Reshaping a nanobody against a PepSY domain-containing protein

Our target was a PepSY domain-containing protein from Sphingomonadaceae, possibly just one domain of it: MINLNDASRRSALFRAIRDAGLACQNVIQAERLPDEKEGPVWRAQCEDKSYHLVIVQADGTANVVSRTR

We started from this nanobody: DVQLVESGGGLVQPGGSLRLSCAASGRTISNSMFGWFRQAPGKEREFVVAINSSGSTKDAVSLEGRFTISRDNAKNTVYLQINSLRPEDTAVYYCASVRTHNGPVPPLESFYEYWGQGTLVTVSS

Structure prediction before any mutation:
């Protein structure tokens, strides 16, 4: 995730959100938040203005929560 | 648009037990993760225990399993059972929530979006 360009990063975040069963047609913005002890946290904004926080763990799995911002 | 109200705090004796409640309103809790945090005087707020929407839990290892979270989706309420109370458990206890759709329960304060005002637990010395 950290080593991807922005377009590839947004695509990877989109797939993580879709695989979590969430409605997201496209990730239009990705922002890296301060790292947590469990790994980098990404804030993804979808085209419909929904927001999700995504942590990609060392084993490649993603933890996703839905936020209002 | 989610409100959380903690209750059940009070003065207890060392070695006692206490159950805290977190009543949620505004949305049903079936798709939410809940966590309990606490803040002792002069200390930073710390993670206690959390439960995801499927009922899977994670607790802080330093608390030695004395803290148990449960949820009752029909009552829209989350509970914290505290056993073997010690004076160092004196703190304001906060309920927090966020919608979640997958994954393990992270002990990360920054993931939680909604917070209650807290309920005070005092363990006499």
């Amino acid at each position: 995730m950290i080593n991807l360009n922005d377009a590839s990063r947004r695509s990877a975040l989109f797939r993580a959100i879709r695989d979590a069963g969430l409605a997201c047609q496209n990730v239009i913005q990705a922002e890296r938040l301060p790292d947590e002890k469990e790994g980098p946290v990404w804030r993804a904004q979808c085209e419909d203005k929904s927001y999700h926080l995504v942590i990609v763990q060392a084993d490649g799995t993603a933890n996703v929560v839905s936020r209002t911002r | 648009d989610v409100q959380l109200v903690e209750s059940g705090g009070g003065l207890v004796q060392p070695g006692g037990s206490l159950r805290l409640s977190c009543a949620a309103s505004g949305r049903t809790i079936s798709n939410s993760m809940f966590g309990w945090f606490r803040q002792a005087p002069g200390k930073e707020r710390e993670f206690v225990v959390a439960i995801n929407s499927s009922g899977s839990t994670k607790d802080a290892v330093s608390l030695e399993g004395r803290f148990t979270i449960s949820r009752d989706n029909a009552k829209n309420t989350v509970y914290l059972q505290i056993n073997s109370l010690r004076p160092e458990d004196t703190a304001v206890y906060y309920c927090a929530s966020v919608r979640t759709h997958n994954g393990p329960v992270p002990p990360l304060e920054s993931f939680y979006e909604y917070w209650g005002q807290g309920t005070l637990v005092t363990v006499s010395s």

The site lay along the target's strands, at Leu53, Ile55 and Asn63 through Arg67. Around it were helical Asp19 and Ala20, nearby Leu22, a charged loop from Glu36 to Glu38, and the tail at Thr68 and Arg69. The nanobody reached it mainly through CDR3, its third binding loop. Numbering runs sequentially along each chain and follows no antibody scheme.

All structures and binding changes here were computed, and none was checked by measurement. In each round, a script made substitutions in the best design so far, and the variant was compared with that design.

Round one combined R99L, P107T and F111L. The binder's Arg99 had a backbone hydrogen bond with the target's Ser66, Pro107 lay against Glu38, and Phe111 covered a hydrophobic patch of Val41, Leu53, Ile55 and Val65. Together, the substitutions were expected to lower affinity. The variant had no reliable placement on the target, and no single change could be blamed.

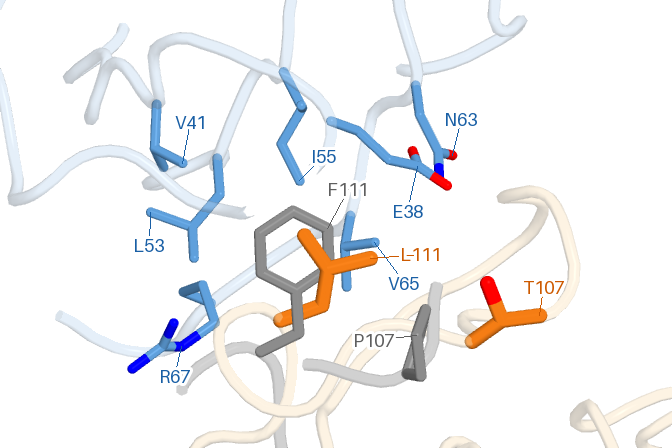
F111L and P107T near target Glu38, Leu53, Ile55 and Val65, with old side chains gray, new ones orange and target residues blue. Here and below, any dashes link polar atoms that lie close in one sampled model; the discussion ignores those that don't recur across predictions.

Round two paired V98I with P106Y, where the binder's Val98 rested on the target's Val65 and Pro106 on Asn63. What we saw in the prediction was looser binding, with an uncertain pose. Both replacements were larger, so crowding was one possibility.

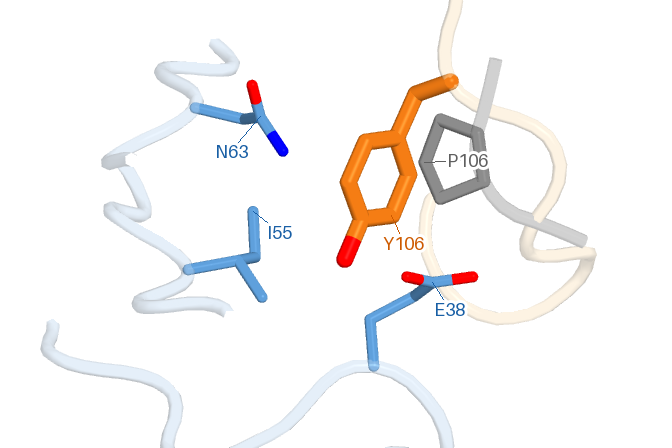
P106Y beside target Glu38, Ile55 and Asn63.

Round three tried P104A and P107E. The backbone of binder Pro104 was hydrogen-bonded to the target's Asn63, while Pro107 touched Glu38. The pair was predicted to be detrimental, and no dependable complex emerged. Removing two prolines may have loosened the loop, or the new glutamate may have been repelled by Glu38.

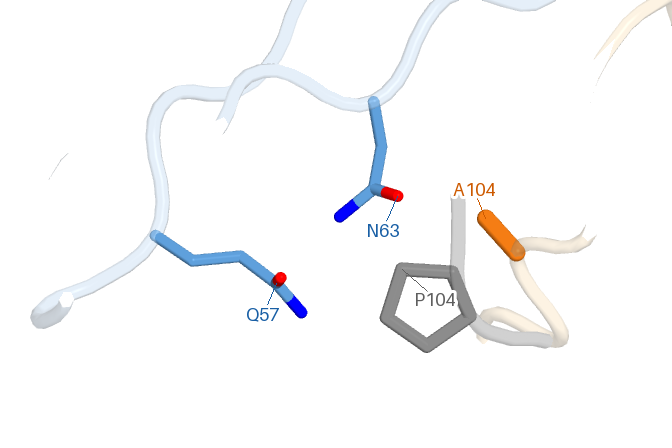
P104A with target Gln57 and Asn63.

Round four brought N102L, L108K and Y114N. The binder's Asn102 grazed the target's Ala20, Leu108 leaned on Glu36, and Tyr114 brushed Thr68. Computed engagement was reduced. A lysine might seem a natural partner for Glu36, but the pose was too uncertain to show whether they met.

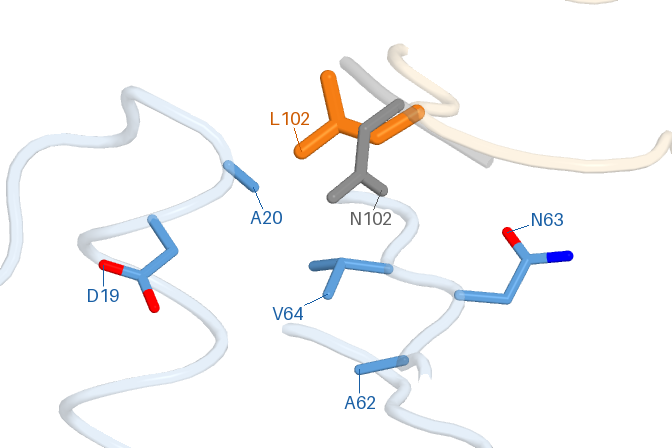
N102L laid onto the earlier design's pose, near target Asp19, Ala20 and Val64.

Round five made P107V alone, replacing the binder proline that sat against the target's Glu38. Our model estimated that it diminished binding. With no trustworthy pose, the contacts offered no explanation.

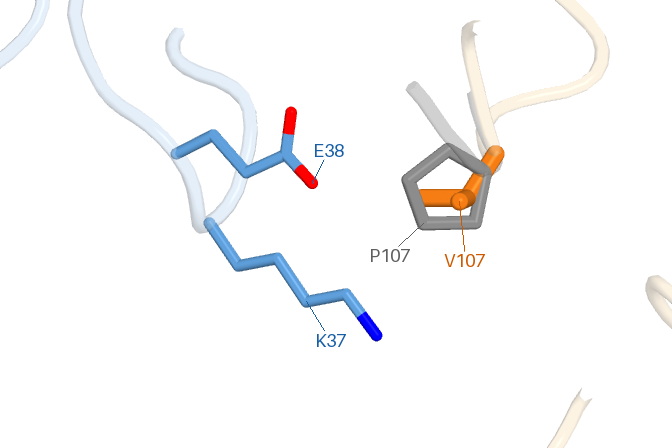
P107V laid onto the earlier design's pose, beside target Lys37 and Glu38.

Round six was E113D. The binder's Glu113 formed a salt bridge with the target's Arg67 and hydrogen bonds to Thr68, including its backbone. The substitution was expected to lower affinity, and left the binding geometry unresolved. Aspartate keeps the charge but is one carbon shorter, so reach probably mattered.

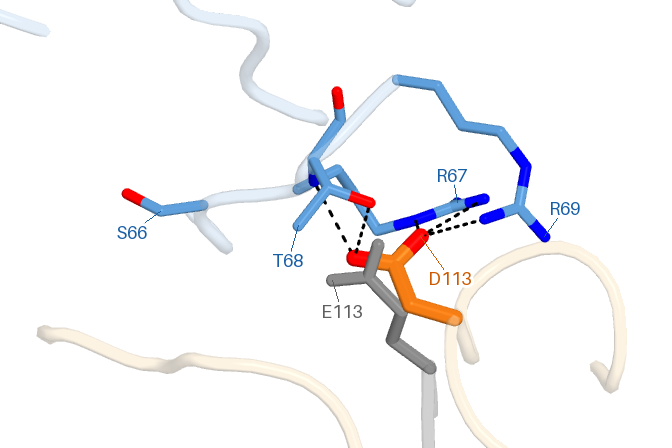
E113D with target Ser66, Arg67, Thr68 and Arg69.

Round seven put an aromatic ring in place of the binder proline next to the target's Glu38, with P107Y. We saw looser predicted binding, again without a settled pose. Since valine had also fallen short, the starting loop may have relied on proline's rigidity.

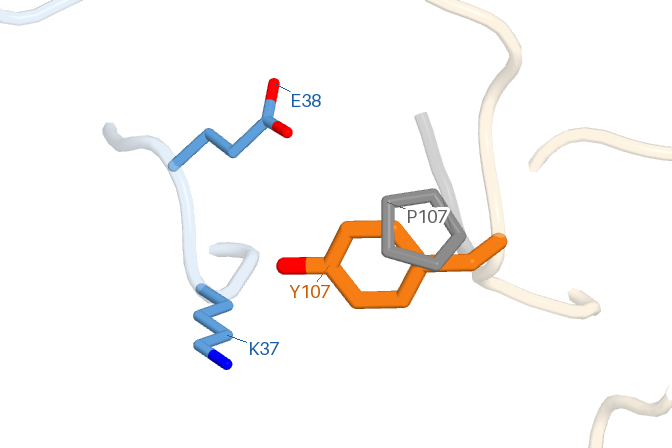
P107Y beside target Lys37 and Glu38.

Round eight tested P104W, at the binder proline whose backbone bonded to the target's Asn63. It was predicted to be detrimental. The variant could not be placed with confidence, so we could not tell whether the large ring was the trouble.

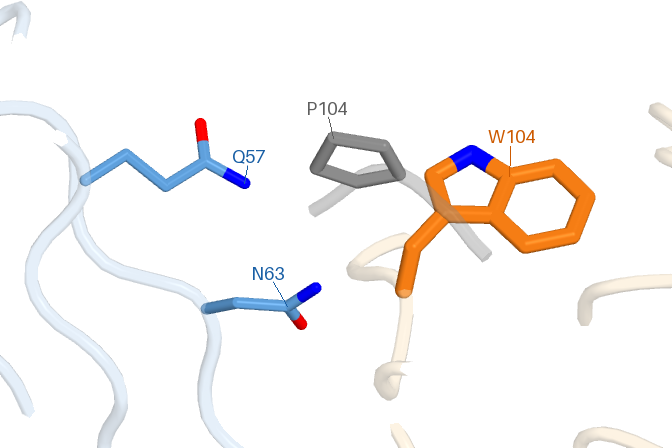
P104W laid onto the earlier design's pose, near target Gln57 and Asn63.

Round nine, still on the starting nanobody, combined P104F, L108S and F111L. The binder's Pro104 bonded to the target's Asn63, Leu108 touched Glu36, and Phe111 occupied the hydrophobic patch. Predicted engagement improved, and this became the best design so far. Phe104 now lay across Glu38, Ile55, Asn63 and Val65, Ser108 stayed against Glu36, and Leu111 touched Glu36 and Ile55. It looked as though a smaller residue at 111 let a ring at 104 take over part of the patch, although the gain belonged to the set.

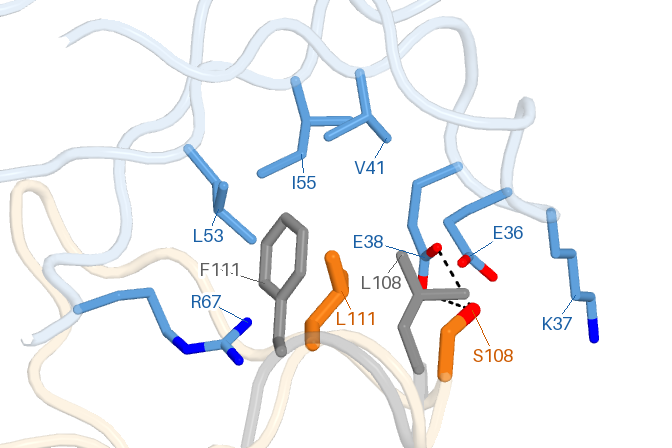
F111L and L108S with target Glu36, Glu38, Val41, Leu53 and Ile55.

Round ten made the reversal L111F, where the binder's leucine met the target's Glu36 and Ile55. Our model estimated that binding was greatly diminished, and it found no convincing pose. So leucine itself mattered in this background. Phenylalanines at both 104 and 111 may have competed for the space over Ile55 and Val65.

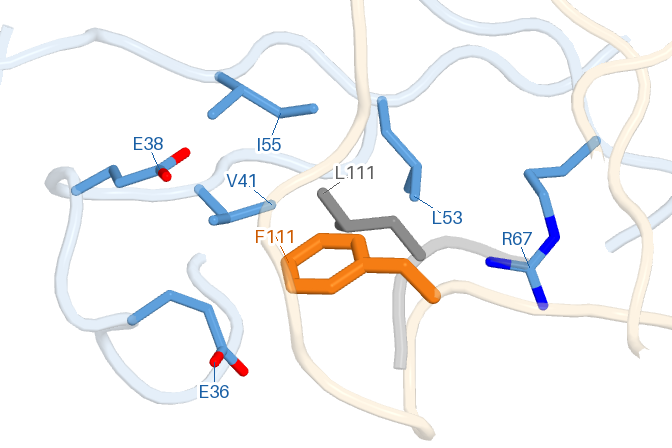
L111F with target Glu36, Glu38, Val41, Leu53 and Ile55.

Round eleven tried R27I, S108T and L111D. The binder's Arg27, in CDR1, skimmed the target's Thr68, Ser108 touched Glu36, and Leu111 contacted Glu36 and Ile55. The set was expected to lower affinity sharply, and its placement was unreliable. Aspartate was the likeliest suspect, because it would bring negative charge between a hydrophobic surface and an acidic loop.

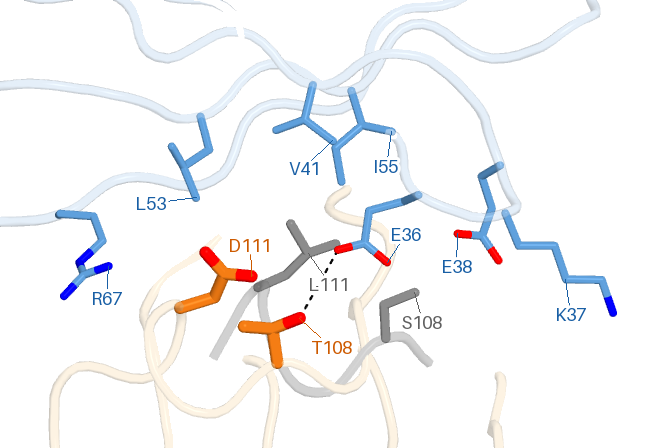
L111D and S108T with target Glu36, Lys37, Glu38 and Ile55.

Round twelve paired T100P with S108D. The binder's Thr100 lightly touched the target's Val64 and Val65, and Ser108 sat against Glu36. The prediction showed looser binding and no clear pose. Proline could have distorted the backbone beside the target's strand, or aspartate could have been repelled by the glutamates.

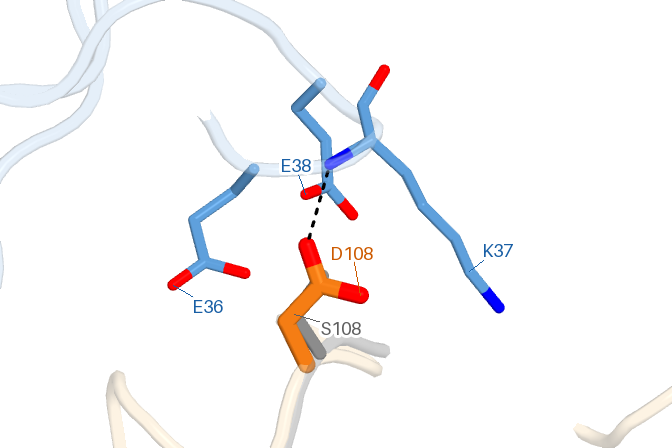
S108D beside target Glu36, Lys37 and Glu38.

Round thirteen applied P107V to the design carrying Phe104, Ser108 and Leu111, where the binder's proline still rested on the target's Glu38. It was predicted to be strongly beneficial, and we carried it forward. Val107 packed against Lys37 and Glu38 and made a backbone hydrogen bond to Glu38. Ser108 gained a hydrogen bond to the backbone of Lys37, and Leu111 reached Glu38.

Valine has the backbone NH that proline lacks, which may have helped the two loops pair up. Yet the same substitution had scored worse in round five, so its benefit apparently depended on the changes from round nine.

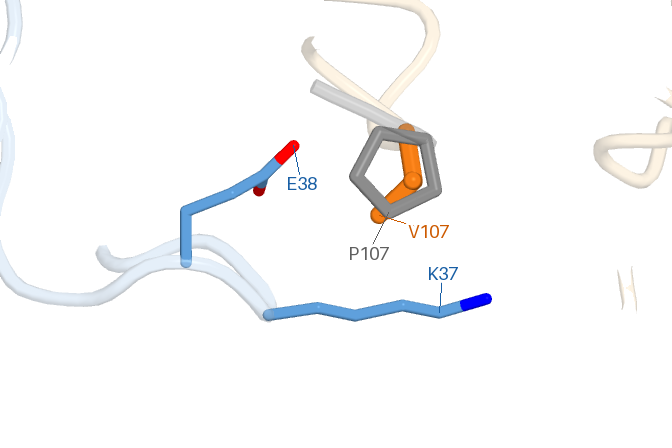
P107V beside target Lys37 and Glu38.

Round fourteen moved to the binder's CDR2 with N52Y and S54D, where neither original residue had a persistent contact with the target. Computed engagement improved, and both were kept. The new residues made no lasting contact either, and the binder's His101 lost a backbone hydrogen bond with the target's Val64. The contacts did not explain this gain.

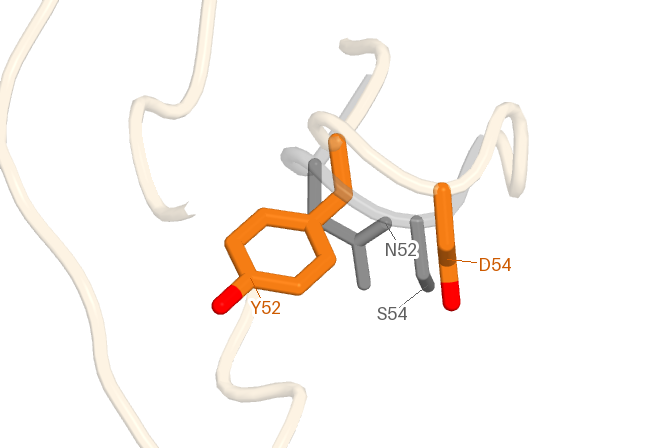
N52Y and S54D, with no target residue close enough to be drawn.

Round fifteen tested R99L alone. The binder's Arg99 lay against the target's Ser66, with a hydrogen bond between their backbones. Our model estimated that binding was about unchanged, so arginine stayed. Leucine preserved both the packing and the bond, suggesting that this position worked largely through its backbone.

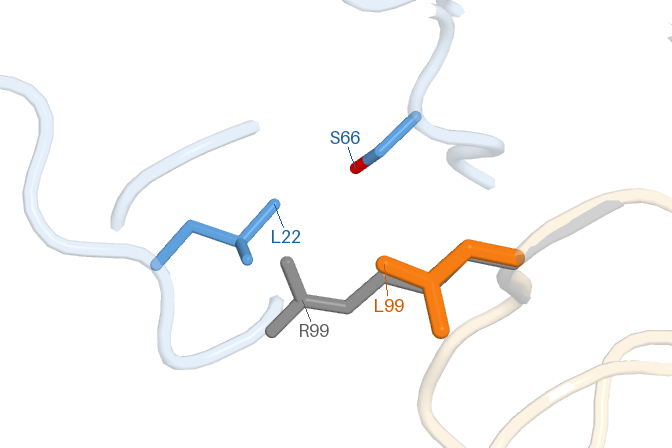
R99L with target Leu22 and Ser66.

Round sixteen combined F104Y, E113T and Y114S. The binder's Phe104 covered the target's Glu38, Ile55, Asn63 and Val65. Glu113 packed on Arg67 and Thr68 and hydrogen-bonded to the latter, which Tyr114 only grazed. The combination was expected to lower affinity greatly, and was set aside.

Tyr104 no longer touched Glu38, and Thr113 kept only its packing on Arg67. The binder's Ser110 also lost a backbone hydrogen bond to Arg67, and Leu111 slipped off Glu38. Ser114 gained a hydrogen bond to Thr68 and binder Ile29 came to rest there, but these apparently could not compensate. Shortening residue 113 plausibly contributed, as in round six.

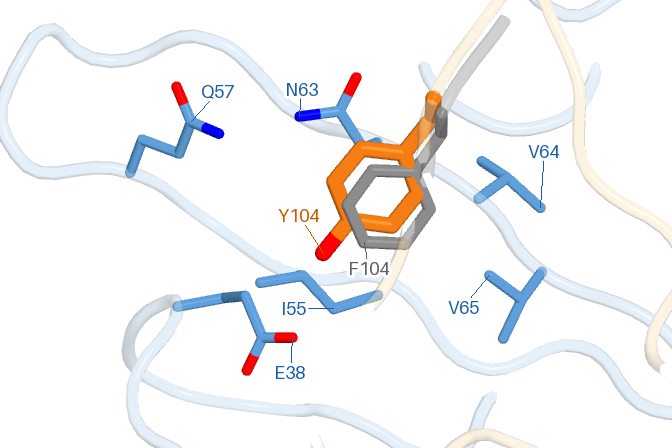
F104Y with target Glu38, Ile55, Asn63 and Val65.

Round seventeen made V98A, trimming the binder valine that rested on the target's Val65. We saw tighter predicted binding, and kept the substitution. Ala98 only brushed Val65, while Glu113 regained its salt bridge with Arg67. Val107 lost its packing on Glu38, and Leu111 a contact with Val41. The smaller side chain may have let the loop settle differently, which would also fit the poorer result when isoleucine was tried here alongside P106Y.

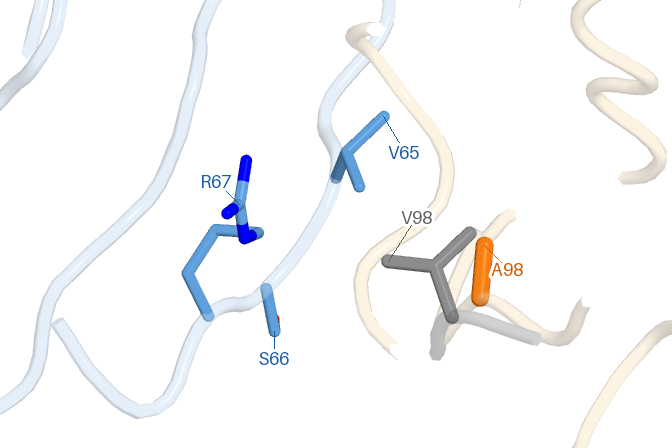
V98A with target Val65, Ser66 and Arg67.

That design was the best overall. It carried N52Y, S54D, V98A, P104F, P107V, L108S and F111L, had a confidently modelled interface, and was predicted to bind far better than the start.

Its sequence was: DVQLVESGGGLVQPGGSLRLSCAASGRTISNSMFGWFRQAPGKEREFVVAIYSDGSTKDAVSLEGRFTISRDNAKNTVYLQINSLRPEDTAVYYCASARTHNGFVPVSESLYEYWGQGTLVTVSS

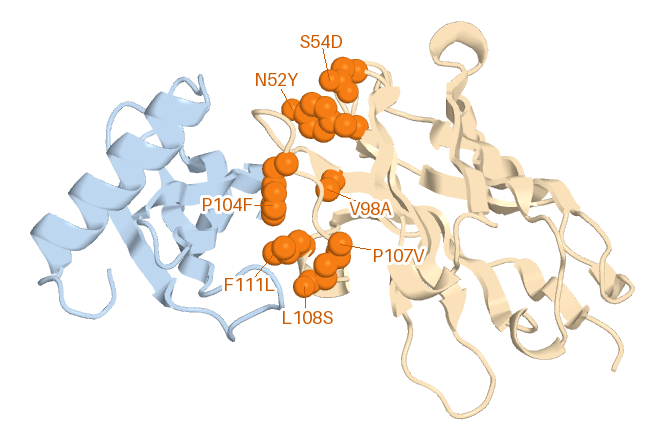
The whole final complex, with the target pale blue, the binder pale orange and side chains that differ from the start as orange spheres.

So what did this target want? The predictions favored hydrophobic cover over its Ile55 and Val65, with phenylalanine at binder position 104 and the smaller leucine at 111. Along its loop from Glu36 to Glu38, they favored compact, uncharged residues that could hydrogen-bond: Val107 through its backbone, once the round nine changes were present, together with Ser108 and Ser110.

At the target's Arg67 and Thr68, they favored the full reach of a glutamate at binder position 113. Position 99 supplied a backbone bond to Ser66 and accepted arginine or leucine, while 98 did best small. Binder Thr100 on Val65, and His101 against Ala20, Leu22, Val64 and Ser66, completed the modelled interface. Tyr52 and Asp54 were favored as a pair, for reasons unknown.

The predictions argued against phenylalanine at both 104 and 111, and against shortening Glu113. They also discouraged acidic residues at 107, 108 and 111, although those were only tried alongside other changes. Above all, they favored judging each substitution among its neighbors, because the same valine was predicted to weaken one version of this loop and greatly strengthen another.